The target was a bacterial GyrI-like small molecule binding domain-containing protein.

Target sequence: MKYEWKKADKELYLPKNKPVLVTVPAFNFFMMEGKGDPSSESFSEQVGLLYSLAYSVKMMPKKGITPEGYYEFSVFPLEGIWDLVEEAKVKETLDKDDFKYTIMIRQPDFVTERLAQDVLAGVKEKKPHPFLDRVRFGQLEEGLCLQMLHIGPYDEEFKSFSLMEDYCRKHNFRRKTKIHREIYLSDPRRTQPDKLKTVLRFKVENSLSSD

Starting nanobody binder, numbered sequentially: EVQLLESGGGEVQPGGSLRLSCAASGFDISNPDLSWYRQAPGKQREWVSTIAFNGETYYAESVKGRFTISRDNAKNTLYLQMSSLRAEDTAVYYCAAEGVVLRPDDDPPNIQLEYWGQGTLVTVKP

Predicted structure:
Amino acid sequence: MKYEWKKADKELYLPKNKPVLVTVPAFNFFMMEGKGDPSSESFSEQVGLLYSLAYSVKMMPKKGITPEGYYEFSVFPLEGIWDLVEEAKVKETLDKDDFKYTIMIRQPDFVTERLAQDVLAGVKEKKPHPFLDRVRFGQLEEGLCLQMLHIGPYDEEFKSFSLMEDYCRKHNFRRKTKIHREIYLSDPRRTQPDKLKTVLRFKVENSLSSD
Amino acid sequence: EVQLLESGGGEVQPGGSLRLSCAASGFDISNPDLSWYRQAPGKQREWVSTIAFNGETYYAESVKGRFTISRDNAKNTLYLQMSSLRAEDTAVYYCAAEGVVLRPDDDPPNIQLEYWGQGTLVTVKP
Repeated sequence: MKYEWKKADKELYLPKNKPVLVTVPAFNFFMMEGKGDPSSESFSEQVGLLYSLAYSVKMMPKKGITPEGYYEFSVFPLEGIWDLVEEAKVKETLDKDDFKYTIMIRQPDFVTERLAQDVLAGVKEKKPHPFLDRVRFGQLEEGLCLQMLHIGPYDEEFKSFSLMEDYCRKHNFRRKTKIHREIYLSDPRRTQPDKLKTVLRFKVENSLSSD
Repeated sequence: EVQLLESGGGEVQPGGSLRLSCAASGFDISNPDLSWYRQAPGKQREWVSTIAFNGETYYAESVKGRFTISRDNAKNTLYLQMSSLRAEDTAVYYCAAEGVVLRPDDDPPNIQLEYWGQGTLVTVKP
């Protein structure tokens, strides 16, 4: 049986273009932290290295190495966590260079810390790159979140965030931080900006108090 | 409707070359991962090559250095260039696409897990 996230995890990855609550369980990721402009060549190289790691896992049985518990799966989409660098939090005007991010690709549950380190070592040997020293493997759990599908250019995401904030006010939820998650369903190199699809997600909590 | 149609098979002498084509219709070939598989008579289907959606290529050890997978997005066609062919390369060759989204603008999107072609026979003479 093949694990296809577009079917198995439809509620997390293929929401409608309107706000919806979800509870996001713990997942394991290859991840890489960075700062600065996501349109840079450096960002593109980082994304490429994460996909190289993910496909290295997927292709192991085809190269004669079947990890314990292995099952066939489709490589998960690129995700990003976005925040401001500490210096920028006091500025009145935001610059693209003021962002810090963690980009990541979810791994199937059979990938242990040991397997992840073996995969990373193998990729470093075949495709040496200094950015591979930034890669870590770990678990993240978001818990209760609000999310929606954003259709269109990345610089119009504020329209979708506005709808999500309105949902929170109407339904007595509060956004917990200004940090947000993006899940990239489109390749921006091949997709017209108006047709880009991105899941936007942020953590929420019930805003009702025990007054 | 989604279809994958292989062509370019035939008979070839050892050491010869062939180029297989897989014409896709009903979806954008640049979105899914694309693979070639083969099945010799009386054997299980085996993986030959994959081109990932991001353009990275992967090859079975038995064909590495001899086969090249590629795609032409303008023609919506996947290719397998085979050279230095050997008798053990004799098989029916299949193309496959996984993670195909048929109508990305639908709500919800129509999603199919994988598609297979009907195959094209490659025979390398003894």

All structures and effects described here were predicted by computation, and none was measured in an experiment.

## Mutant 1

The substitutions A52->Y and Y58->M altered the binder's CDR2, where both original residues lay against target Y55 and Y58 also touched target M59. Predicted affinity decreased sharply relative to the starting design. The mutant could not be placed reliably on the target. A tyrosine may have been too large for the alanine's space, or the ring at position 58 may have been missed.

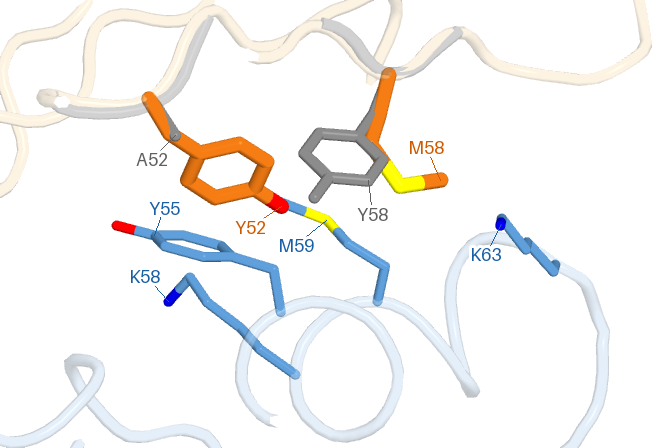
A52->Y and Y58->M overlaid on the earlier pose near target Y55 and M59, with old side chains gray, new ones orange and target residues blue. Only one of the repeated predictions is pictured each time, with dashes for its possible hydrogen bonds; the text follows the consensus of the predictions, so the two can differ.

## Mutant 2

S30->R replaced a CDR1 serine hydrogen-bonded to target R190, and L113->Y replaced a CDR3 leucine resting on target E4. Predicted binding was reduced. No dependable pose emerged, although repulsion between the new arginine and target R190 was one plausible cause.

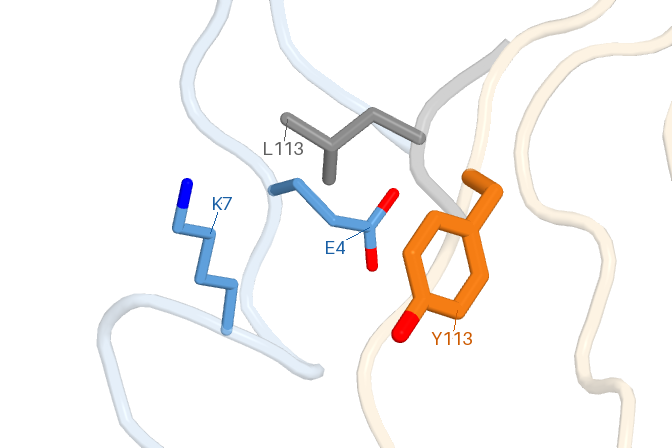
L113->Y overlaid on the earlier pose beside target E4 and K7.

## Mutant 3

In CDR3, D107->W was paired with L113->Y, changing residues that touched target K16 and E4, respectively. The pair was expected to hurt. The new contacts were uncertain, but removing an acid from beside a target lysine may have cost some electrostatic attraction.

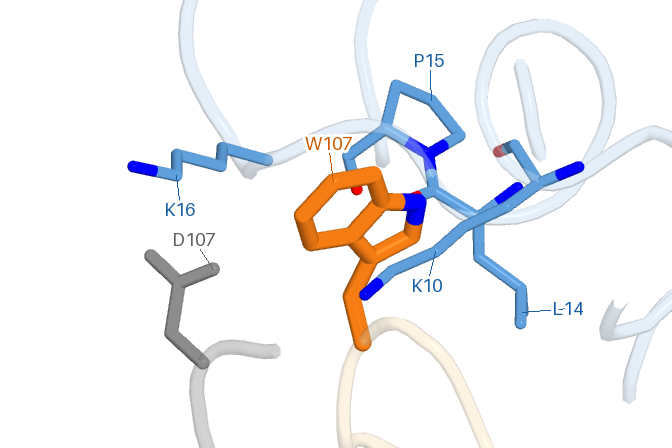
D107->W overlaid on the earlier pose near target K10, L14 and K16.

## Mutant 4

G99->Q and P109->D also lay in CDR3. The glycine's backbone formed a hydrogen bond with target K6, while the proline had no consistent partner. Predicted binding improved, and with both substitutions carried forward this became the best design so far.

The binder shifted on the target. Its Q99 kept the backbone bond and touched target S74, and D109 formed a salt bridge with target K10. Elsewhere, binder F53 gained a backbone hydrogen bond to target R190, binder E56 settled against target S52, and binder L113 took over from I111 against target K6. The new charge pair was a likely contributor, though neither substitution was tested alone.

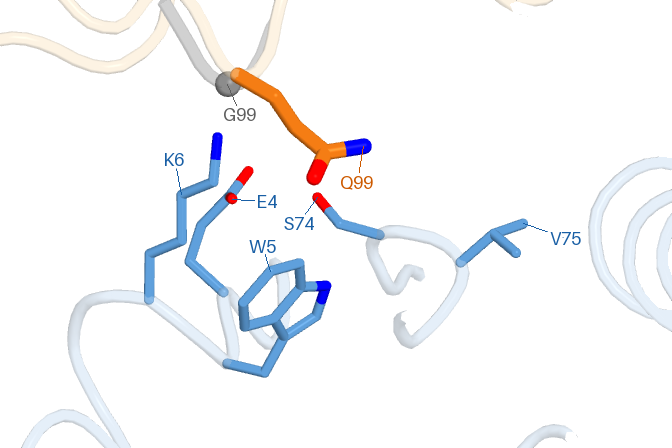
G99->Q with target K6, S74 and their neighbors.

## Mutant 5

D33->W removed a CDR1 aspartate that lay against target Y55 and hydrogen-bonded to it. Y58->F took the hydroxyl from the ring touching target Y55 and M59. Against the best design so far, predicted affinity decreased greatly. No convincing complex was obtained. Tryptophan could have broken the hydrogen bond and crowded the target tyrosine.

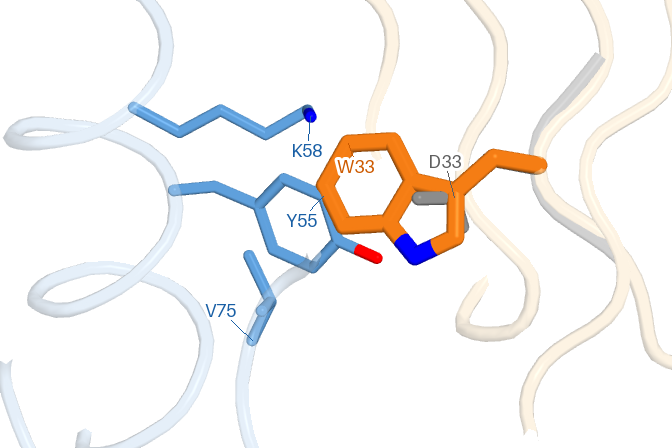
D33->W overlaid on the earlier pose near target Y55, K58 and V75.

## Mutant 6

D33->K reversed the charge of the same aspartate. It came with F53->N, which removed a CDR2 ring lying against target Y51 and Y55. Together they were expected to hurt badly. The binding mode was unresolved, but both changes plausibly disturbed the fit around target Y55, and the lysine may have been repelled by target K58.

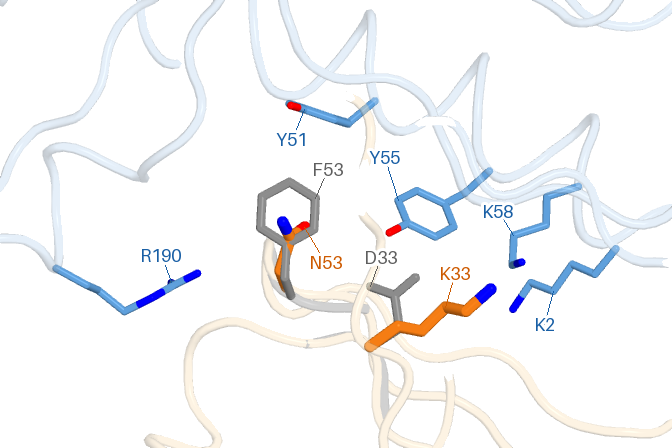
F53->N and D33->K overlaid on the earlier pose with target Y51, Y55, K58 and R190.

## Mutant 7

D105->F and I111->W put aromatic rings into CDR3, where D105 only grazed target I151 and K197, and I111 brushed target K7. Predicted binding was strongly reduced, and the mutant had no reliable pose. Such faint original contacts did not explain so large an effect.

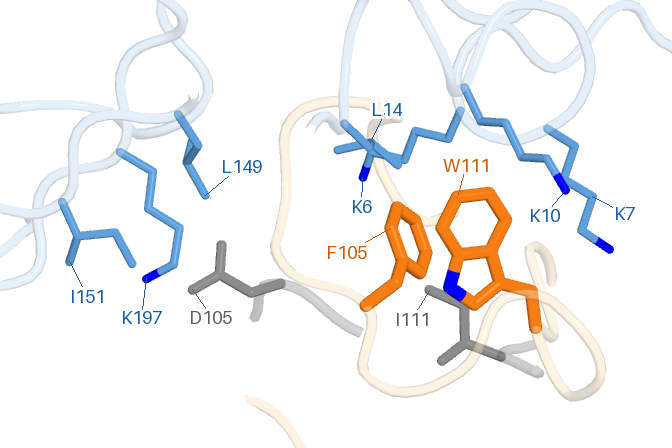
D105->F and I111->W overlaid on the earlier pose near target K7, L14, I151 and K197.

## Mutant 8

F53->D exchanged the ring against target Y51 and Y55 for an acid, while P104->W replaced a CDR3 proline touching target K197. A steep decrease in predicted affinity followed. The new contacts could not be trusted, but partly burying a charge against aromatic rings would probably be costly, as might fitting tryptophan into a proline's space.

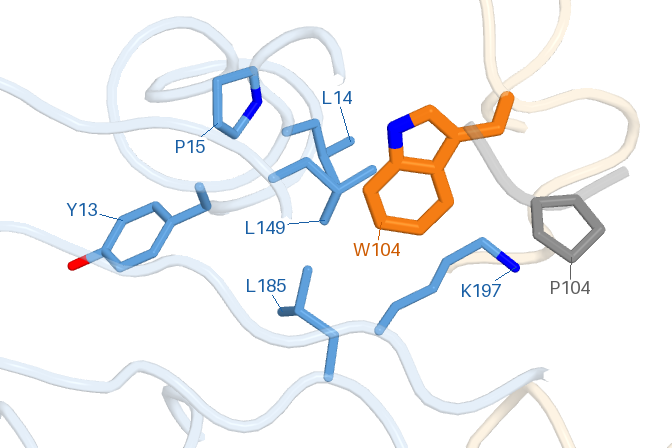
P104->W with target L14, L185 and K197.

## Mutant 9

Y58->Q replaced the ring on target Y55 and M59, and L113->Y changed a leucine that by then touched target E4, K6 and K7. This combination was expected to hurt severely. No clear pose was found. A flexible, polar glutamine was probably a poor substitute for the flat ring, although L113->Y had also appeared in two earlier unfavorable pairs.

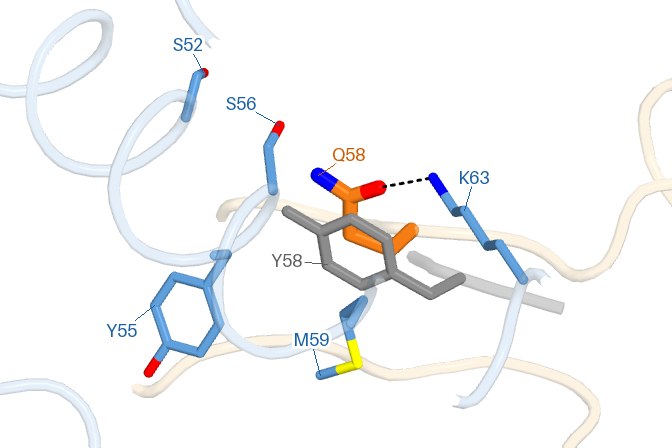
Y58->Q with target Y55, M59 and K63.

## Mutant 10

F53->L altered the contact with target Y51 and Y55. E98->F removed a CDR3 glutamate that formed salt bridges with target K2 and K58 but also sat near the like charge of target E4. Predicted binding was greatly reduced. The binder's placement was uncertain, but losing the salt bridges probably outweighed any relief from repulsion.

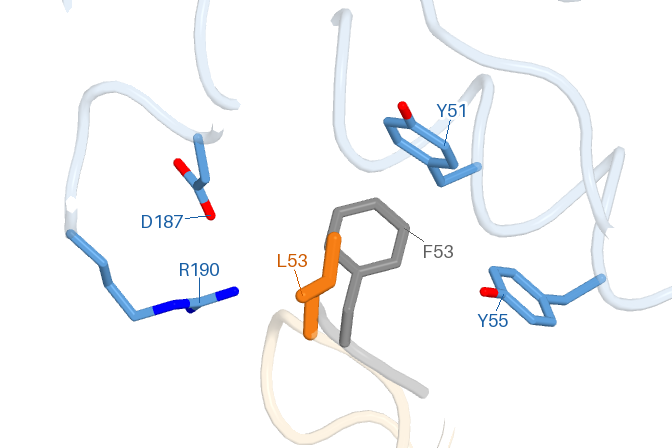
F53->L overlaid on the earlier pose near target Y51, Y55 and R190.

## Mutant 11

F53->L, against the same target tyrosines, was next combined with D109->Y, which replaced the salt-bridge partner of target K10. Predicted affinity decreased. Binder L53 still touched both tyrosines but lacked the backbone bond to target R190, and binder Y109 lay against target K10 without pairing its charge. Either lost polar interaction could have been responsible. The milder outcome suggested that E98->F had contributed to the large loss in mutant 10.

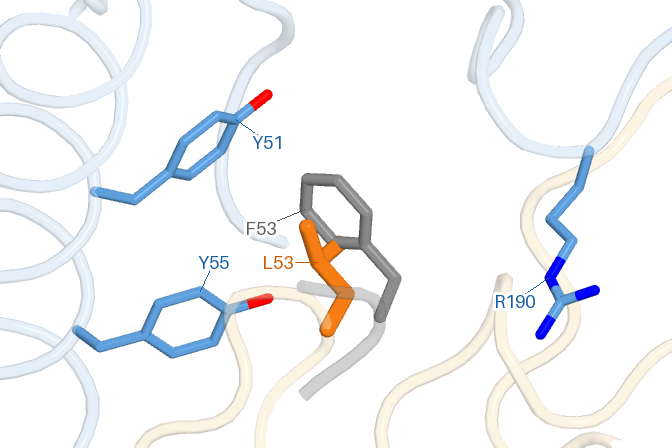
F53->L with target Y51, Y55 and R190.

## Mutant 12

S30->F changed a serine that touched target R190 and bonded to it through the backbone. E56->K reversed a CDR2 charge that had a hydrogen bond to target S52 and a salt bridge to target K127. The result was a large reduction in predicted binding. The binder adopted a different pose, with its F30 against target R189 and R190 and its K56 paired with target E45. These contacts apparently could not make up for the original arrangement.

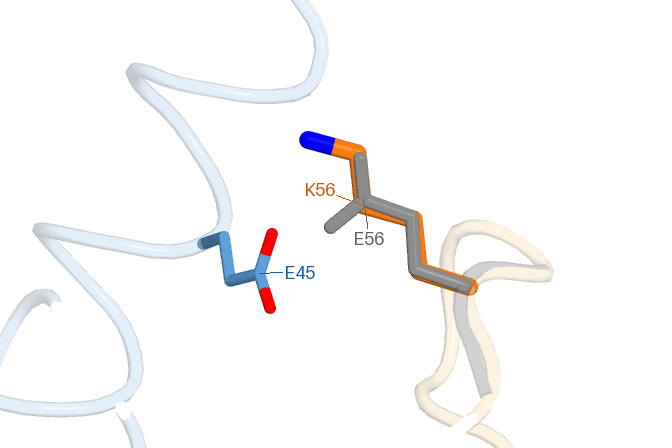
E56->K beside target E45, with the old binder overlaid on the new pose.

## Mutant 13

F53->V shrank the side chain on target Y51 and Y55, and P108->Y enlarged a CDR3 residue touching target K10 and L14. Predicted binding was essentially unchanged, and neither substitution was kept. Binder V53 retained only target Y55 and binder Y108 only target L14, while binder N54 reached target Y51. That contact may have compensated for the smaller side chain, or the two substitutions may have offset each other.

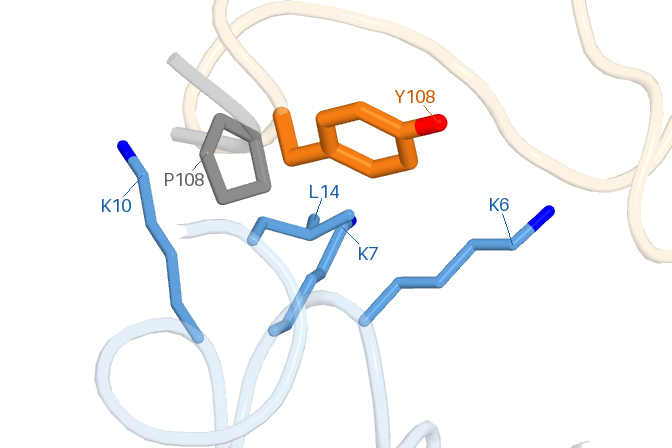
P108->Y with target K10 and L14.

## Mutant 14

Y58->F again removed the hydroxyl from the ring on target Y55 and M59. It was joined by Q99->L, at a residue that touched target S74 and made a backbone hydrogen bond to target K6. Predicted affinity increased greatly, and both substitutions entered the best design so far.

Binder F58 kept both partners, while L99 kept the backbone bond but no longer touched target S74. Binder N54 met target Y51 and Y55, and binder F53 traded its bond to target R190 for contact with target D187. An unfavorable approach between binder R71 and target R190 also disappeared. Easier burial of less polar side chains may have contributed, but the credit could not be divided. The result also made D33->W the likelier culprit in mutant 5.

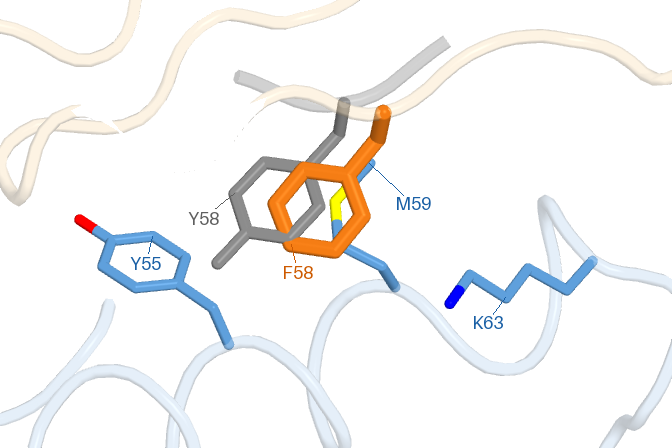
Y58->F with target Y55, M59 and K63.

## Mutant 15

V101->F enlarged a CDR3 residue resting on target S186, and L113->D put an acid where leucine had touched target E4, K6 and K7. The pair was expected to help and was carried forward.

Binder F101 spanned target S186 and D187, and binder D113 formed a salt bridge with target K6 despite lying near target E4. Binder I111 gained contacts with target K6, K7 and L14, while the recently added packing by binder F53 and N54 was lost. Charge pairing and the ring's longer reach were both plausible reasons for the gain.

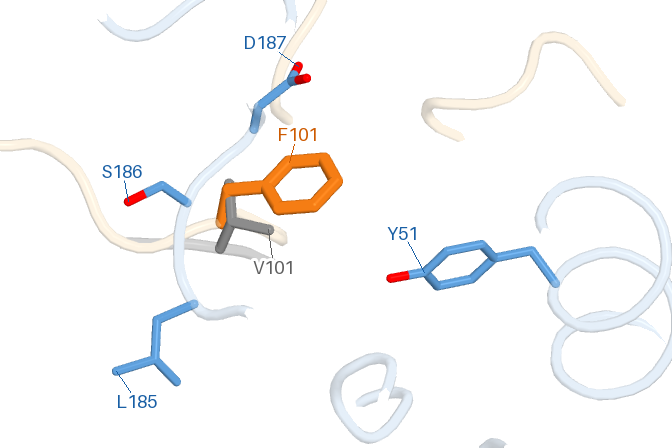
V101->F with target L185, S186 and D187.

## Mutant 16

E56->Q neutralized the partner of target S52 and K127, and T57->Q changed a CDR2 neighbor with no lasting target contact. Predicted affinity stayed about the same, and the substitutions were not retained. Binder Q56 still touched target S52 but lost the hydrogen bond and salt bridge, Q57 found no steady partner, and binder R71 approached target R189. The contacts did not explain this tolerance, which suggested that a negative charge at position 56 was dispensable.

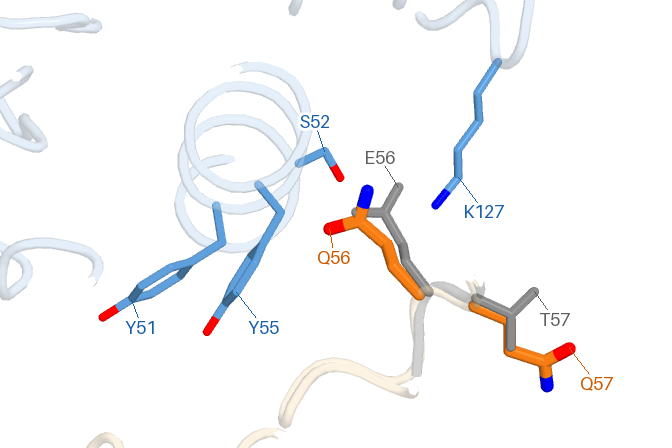
E56->Q and T57->Q with target S52, Y55 and K127.

## What the predictions favored

Mutant 15 was the best overall, with predicted binding greatly improved over the start. It carried Y58->F, G99->L, V101->F, P109->D and L113->D, and its interface was modelled with confidence.

Final sequence: EVQLLESGGGEVQPGGSLRLSCAASGFDISNPDLSWYRQAPGKQREWVSTIAFNGETFYAESVKGRFTISRDNAKNTLYLQMSSLRAEDTAVYYCAAELVFLRPDDDPDNIQDEYWGQGTLVTVKP

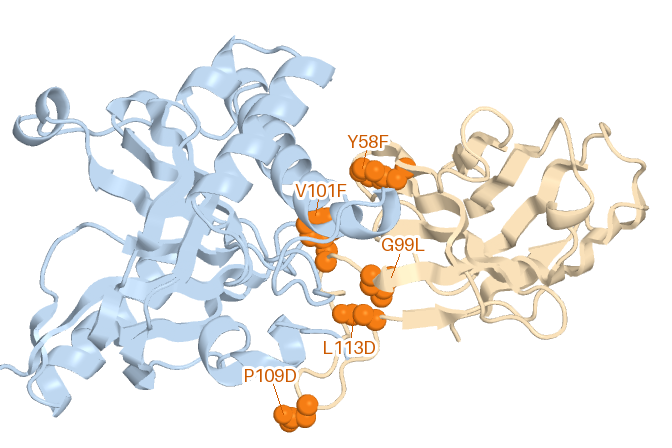
The final complex, with the target pale blue, the binder pale orange and side chains differing from the start as orange spheres.

The predictions favored a close fit around target Y51, Y55 and M59. On the binder, this meant a hydrogen-bonding aspartate at 33, a small residue at 52, a hydrophobic one at 53 and an aromatic ring at 58, supported by framework W47 and T50. In CDR3, nonpolar F101, L102, P108 and I111 covered the surface around target L14 and L185 to D187, and binder L102 made a backbone hydrogen bond to target L185.

The target's many basic residues suited acidic partners. Binder E98 paired with target K2 and K58, binder D109 with target K10, and binder D113 with target K6, while binder D28 and E114 engaged target R190 and K2, respectively.

The predictions disfavored positive charge at binder positions 30, 33 and 56, polar replacements for the rings at 53 and 58, aromatic replacements for interface acids, and bulky rings at 52, 104, 111 and 113. Because every mutant carried two substitutions, each of these single-position preferences remained an inference.